# Designing a minibinder against Sea11

Sea11 is a bacterial protein, and the sequence used here may be just one domain of it.

Target: MIQRTGLGPLDPEWEADRLELSGTIYVARSLSTVPEIAENRMILHKIGVTSQQVGRRIADARNDATFLMAPVEIVATYELKNLSRSKVENLLHRFFEVARPAELSVMDRLGKKIHPREWFYVLPEHVGQAAKLIEERSLHEFRYDPLKQQIVRK

The starting design is an 88-residue minibinder: QDDTIEIEKDGDKLTRLKITLPDLTAEQAKRRDSYPEPFARNNVARIKSLAGLSGNPTVEFTLEIVDEDGDETETRTITVEIKSSSSQ

Computed backbone of the complex, before any changes:
Amino acid sequence: MIQRTGLGPLDPEWEADRLELSGTIYVARSLSTVPEIAENRMILHKIGVTSQQVGRRIADARNDATFLMAPVEIVATYELKNLSRSKVENLLHRFFEVARPAELSVMDRLGKKIHPREWFYVLPEHVGQAAKLIEERSLHEFRYDPLKQQIVRK
Amino acid sequence: QDDTIEIEKDGDKLTRLKITLPDLTAEQAKRRDSYPEPFARNNVARIKSLAGLSGNPTVEFTLEIVDEDGDETETRTITVEIKSSSSQ
């Protein structure tokens, strides 16, 4: 269990730090009918972290470019306990960077082309494994092999 | 075993990318069979960026598949031509 606090209880910023220390990692799969997304549905997943209920977070996915402007299915969730949401999300995204699609874009509601950066060619179980390694403070000993889709020791 | 990547080029133009994936389980190999294009496309993009190359190469995956004991049981080759990302 990692304690991450920069401030004491009497500082207004302490409340913000505590709220940052809880949340849910969720792994989402797109229900888009766009051919390239649909063809790769089983291997292309969003890695997100939220303090909301996950159902509320994805409720308007069809109108949200970060969800590829389509409904999503939640295929895994992992609870954060005493771990910073933003730090965990950054660590996961850095770890899986090698699996980010080179070409992924959608048009938002205003017709603007958006390049979401939170989708990766990863399997849900590997996100859980990486999250566990973060909790154990050992993620740095591993890397992701994007071609075999597996976590391997350096 | 690490993956190996061999490039073929003509000047600054990448013409062929050969990727060997050792020690695959049957499931990993099936996944590569089922979804070869996005992984080929991603790897080509990375190599072109890192090496300053151009071109639309063919990509050849060699899959070396092992059983539960780690003994190689099969080797397969998949060739991918990179297609345009256009909707029809």

The site on the target includes a stretch from Asp145 to Gln150, a largely hydrophobic group of Ile43, Tyr121 and Leu123, and a loop from Val98 to Glu103.

All structures and outcomes here are computed, and none rests on a binding measurement. Each mutant is compared with the parent, the best design so far.

## 1. R31G

Should the binder carry R31G, its predicted affinity falls sharply. In the parent's first helix, Arg31 rests against target Leu123 and Gln149 and hydrogen-bonds to the latter. With glycine, no reliable binding arrangement emerges, probably because it supplies neither contact and favors helices poorly. The parent stays.

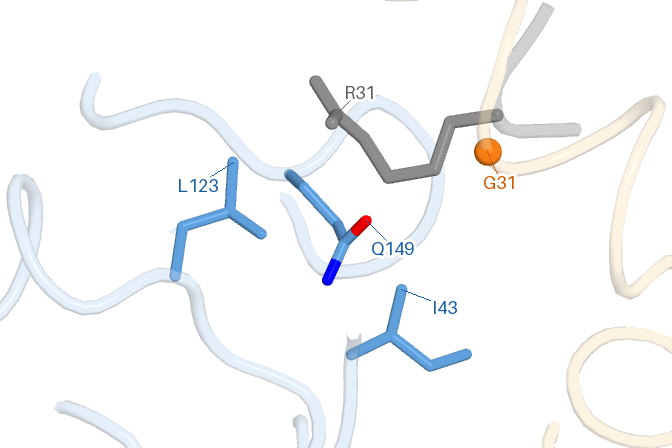
R31G laid onto the parent's pose near Ile43, Leu123 and Gln149, with the old side chain gray, the new one orange and target residues blue. In every panel, a dashed line is a polar contact in that particular model; a bond that most other predictions lack is treated as absent in the text.

## 2. R32Y

Swapping in R32Y leaves the binder a stronger predicted partner for Sea11. Tyrosine keeps the arginine's hydrogen bond to the backbone of target Leu147 and adds packing against that residue. Binder Gln28 also settles against target Lys148, although binder Phe39 leaves target Tyr121. Covering the hydrophobic leucine plausibly helps. This mutant becomes the parent.

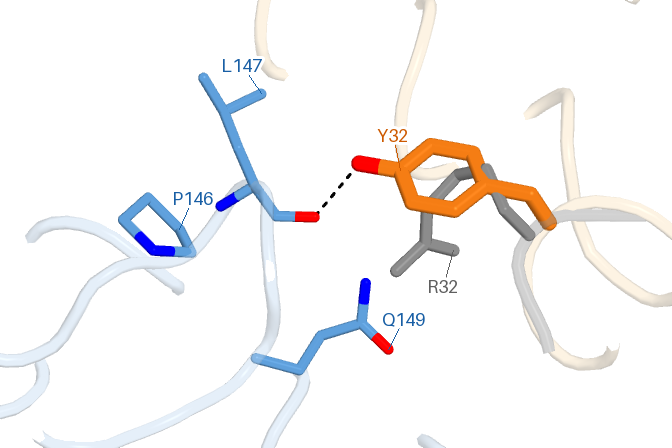
R32Y beside target Pro146, Leu147 and Gln149.

## 3. F39L

As for F39L, the binder ends up binding worse in the model. Phe39, in the second helix, touches target Ile43 and Gln149, whereas leucine keeps only Ile43. Binder Arg31 also loses its hold on Gln149, which may outweigh new contacts elsewhere. We keep Phe39.

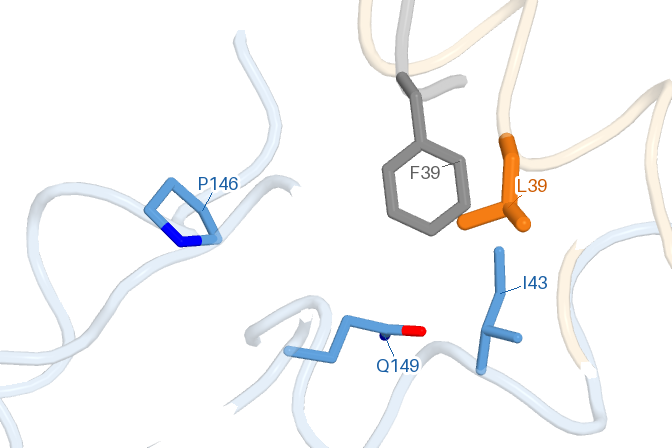
F39L with target Ile43, Pro146 and Gln149.

## 4. L24I, Q28N and Y32R

Should the binder carry L24I, Q28N and Y32R, its expected affinity drops steeply. The mutant cannot be placed on the target with confidence. In the parent, Leu24 and Gln28 lie against target Lys148, and Tyr32 against Leu147. The changes together disturb this grip, so none can be blamed alone. All are discarded.

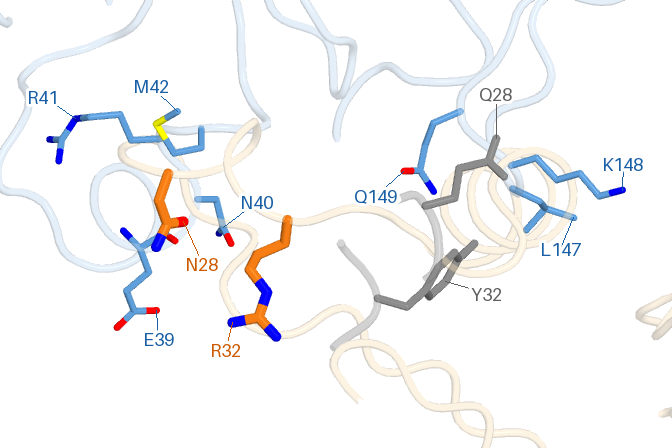
Y32R and Q28N laid onto the parent's pose, with target residues including Leu147, Lys148 and Gln149.

## 5. Y35M

Swapping in Y35M makes for a much weaker binder, by prediction. Tyr35, in the loop between the binder's helices, lies against target Asn40 and Ile43. Methionine meets target Met42 instead, the binder shifts, and its Gln28 and Arg31 lose hydrogen bonds to Lys148 and Gln149. The rigid ring seems to help seat the binder, and it stays.

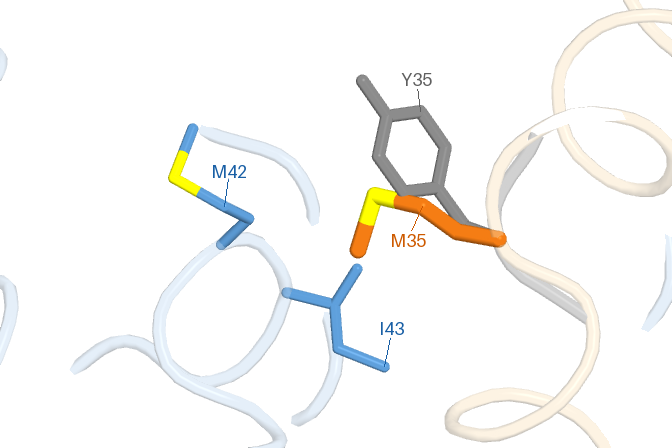
Y35M near target Met42 and Ile43, with the parent laid onto the new pose.

## 6. I19Q and Y32L

With I19Q and Y32L, the binder ends up with better computed binding. Both old side chains, Ile19 in the second strand and Tyr32, press on target Leu147. Their replacements only graze it, and the hydrogen bond from position 32 disappears, but binder Asn43 and Phe61 now meet the leucine. This repacking may explain the gain, though the changes cannot be credited separately. The mutant is the new parent.

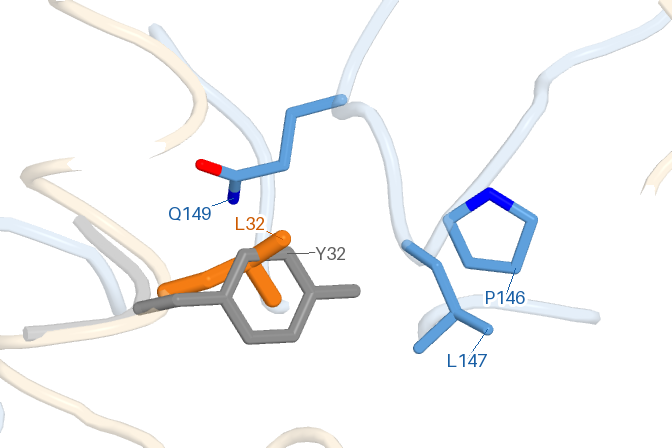
Y32L beside target Pro146, Leu147 and Gln149.

## 7. Y35N

Should the binder carry Y35N, its modelled affinity falls a long way. No trustworthy complex is found. Small, polar asparagine presumably cannot cover target Asn40 and Ile43 as tyrosine does, which echoes the methionine result. Tyr35 remains.

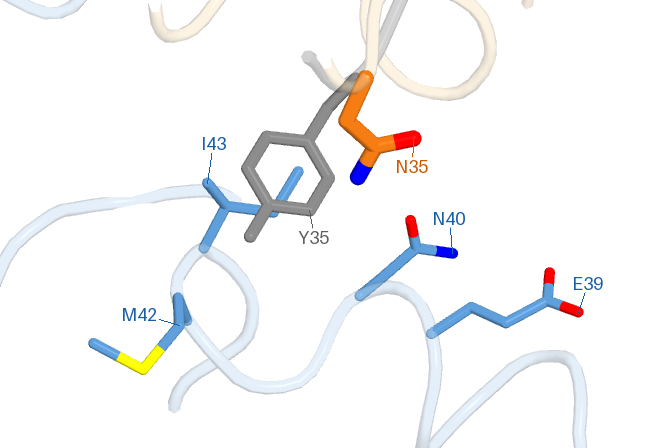
Y35N laid onto the parent's pose near target Glu39, Asn40, Met42 and Ile43.

## 8. D69N and S87N

Swapping in D69N and S87N leaves an about equally good predicted binder. Both positions lie in binder loops, without lasting target contact before or after. The parent is retained.

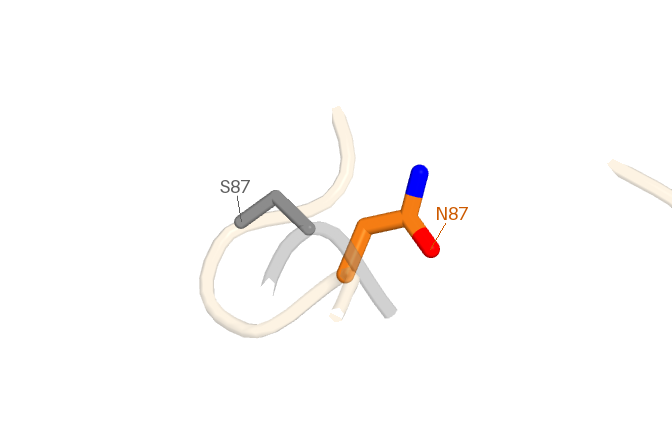
S87N, with no target residue close enough to draw.

## 9. P38V, F39I and S87N

As for P38V, F39I and S87N, the binder is expected to bind about as well as before. Valine keeps the proline's contact with target Tyr121 but trades Ile43 for Asn40. Ile39 gives up Ile43 and Gln149 and merely brushes Leu147, while Asn87 skims target Glu103. A new salt bridge from binder Arg41 to target Glu36 may offset the losses. No change is kept.

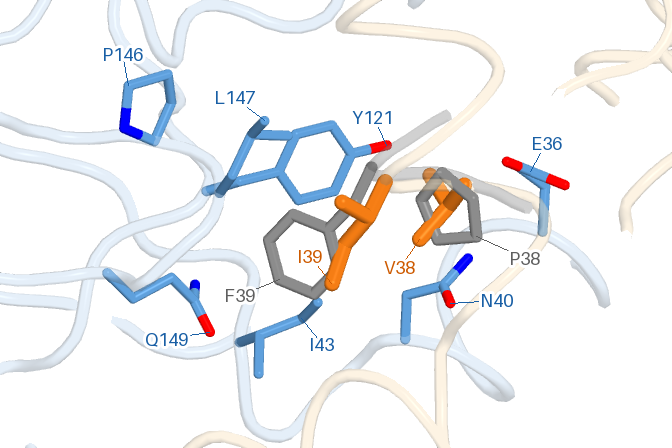
P38V and F39I, with target residues including Asn40, Ile43, Tyr121, Leu147 and Gln149.

## 10. Q19R, R46M and F61Y

Should the binder carry Q19R, R46M and F61Y, its predicted affinity plunges. The model finds no dependable placement. In the parent, Gln19 and Phe61 border target Leu147, while Arg46 has no persistent contact. Adding a charge and a hydroxyl beside the leucine may be costly, but the cause is not isolated. The parent stands.

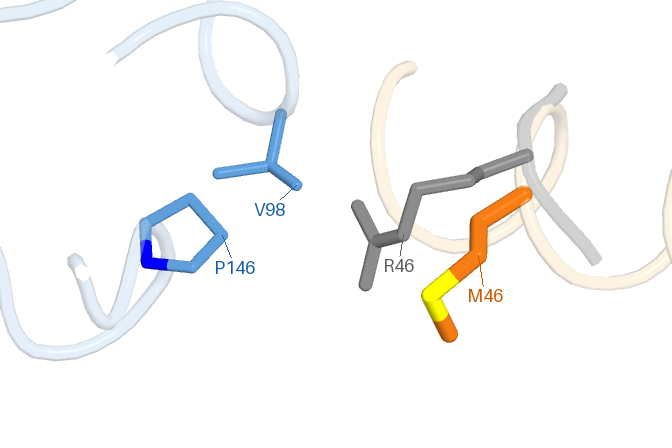
R46M laid onto the parent's pose near target Val98 and Pro146.

## 11. P22A, K30D and P38V

Swapping in P22A, K30D and P38V yields a stronger binder in the model. Ala22 preserves the backbone hydrogen bond to target Lys148, position 30 stays out of the interface, and Val38 touches target Ile43 and Tyr121 as proline does. These contacts do not explain the gain. All three changes pass into the new parent.

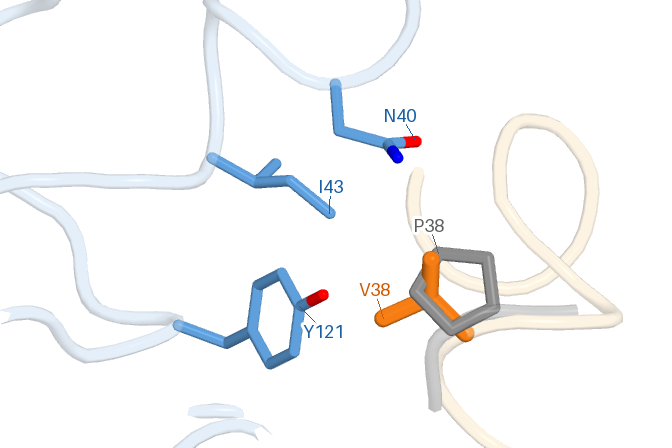
P38V with target Asn40, Ile43 and Tyr121.

## 12. S87N

As for S87N alone, predicted binding ends up much as before. Neither serine nor asparagine holds on to the target from the binder's tail. Ser87 stays.

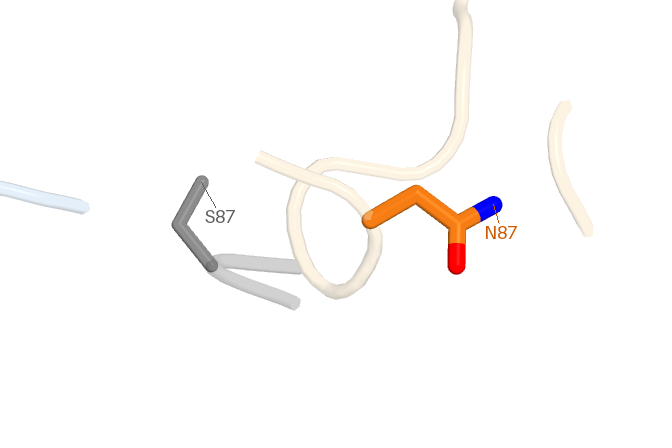
S87N with the parent laid onto the new pose and no target residue near enough to draw.

## 13. Q28L

Should the binder carry Q28L, its computed affinity falls heavily. Gln28 lies along target Lys148 and hydrogen-bonds to its backbone and to Gln150. Leucine's side chain cannot form such bonds, a likely reason why no convincing complex appears. This also fits mutant 4, which shortens the amide's reach. We keep glutamine.

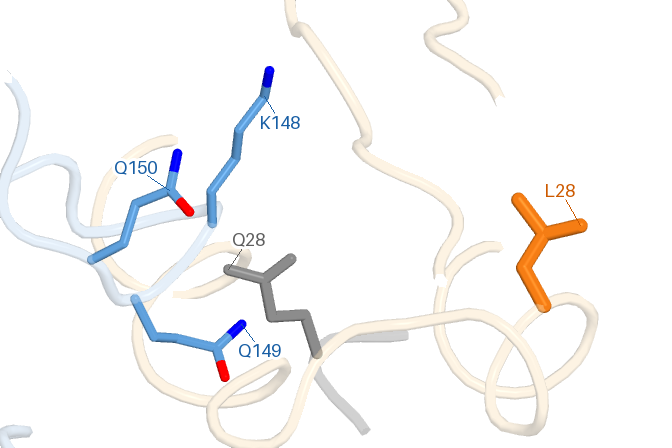
Q28L laid onto the parent's pose beside target Lys148, Gln149 and Gln150.

## 14. Q19I and P57A

Swapping in Q19I and P57A leaves a weaker predicted binder. Position 19 only grazes target Leu147 either way, and loop position 57 makes no regular contact. However, binder Asn43 and Phe61 lose Leu147, reversing their gain in mutant 6. This suggests that Gln19 permits their packing, although P57A may contribute. Neither change is adopted.

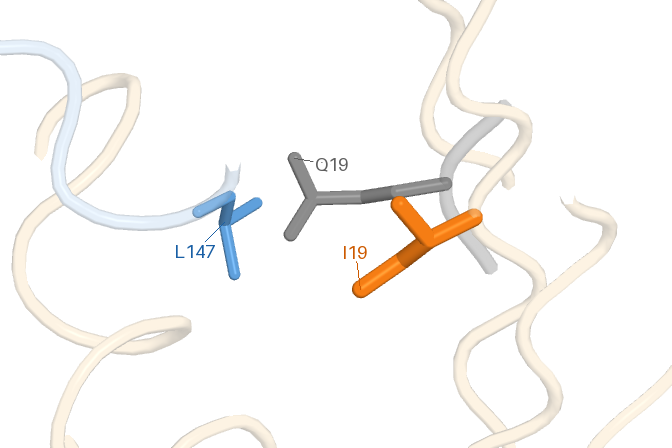
Q19I beside target Leu147.

## 15. E64N

With E64N, the binder ends up about level in modelled affinity. This position in the third strand does not engage the target with either residue, so its charge appears unimportant. The parent is unchanged.

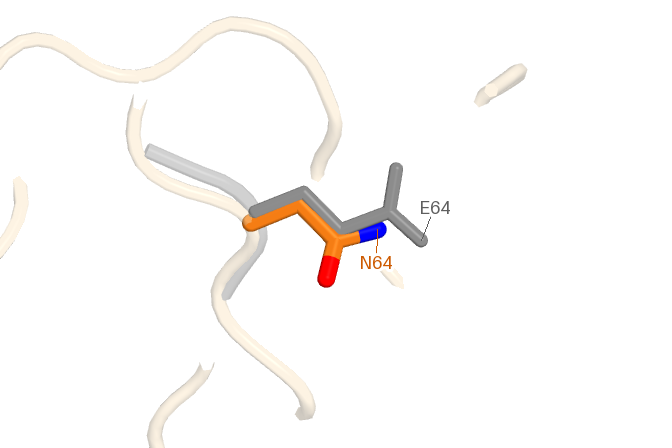
E64N, with no target residue within drawing range.

## 16. D69N

Should the binder carry D69N, its expected affinity holds roughly steady. As in mutant 8, neither the acid nor the amide maintains contact with the target. Asp69 stays.

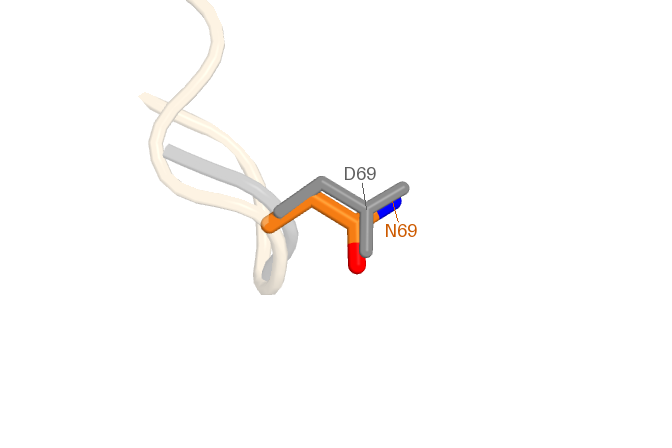
D69N, with no target residue nearby to draw.

## What Sea11 wants from a binder

The best design is mutant 11, which differs from the start by I19Q, P22A, K30D, R32L and P38V. It is predicted to bind far better, with a confidently modelled interface.

Final sequence: QDDTIEIEKDGDKLTRLKQTLADLTAEQADRLDSYPEVFARNNVARIKSLAGLSGNPTVEFTLEIVDEDGDETETRTITVEIKSSSSQ

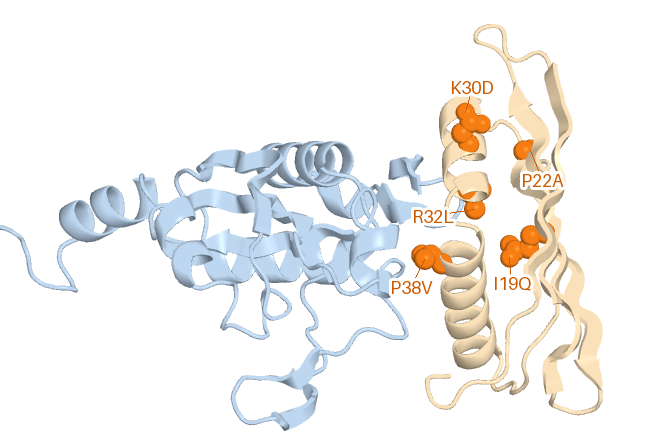
The final complex, with the target pale blue, the binder pale orange and the side chains that differ from the start as orange spheres.

The predictions favor long polar side chains facing target Lys148 to Gln150: glutamine at binder position 28 and arginine at 31, each combining packing with hydrogen bonding. They also favor aromatic rings at 35 and 39 against target Ile43, although isoleucine at 39 is tolerated alongside other changes. Valine or proline at 38 reaches Tyr121.

Around target Leu147, the favored arrangement uses binder Leu21, Phe39, Asn43 and Phe61, with glutamine at 19 and leucine at 32 barely involved directly. Binder Asp3 pairs with Lys148 and Arg41 with Glu103, while Asn42 hydrogen-bonds to the backbone of Arg100 and Ala102, but these positions remain untested.

The predictions argue against removing the amide at 28, the side chain at 31 or the ring at 35, against leucine at 39 and, less certainly, against added polarity beside Leu147. The changes tried at 64, 69 and 87 offer little.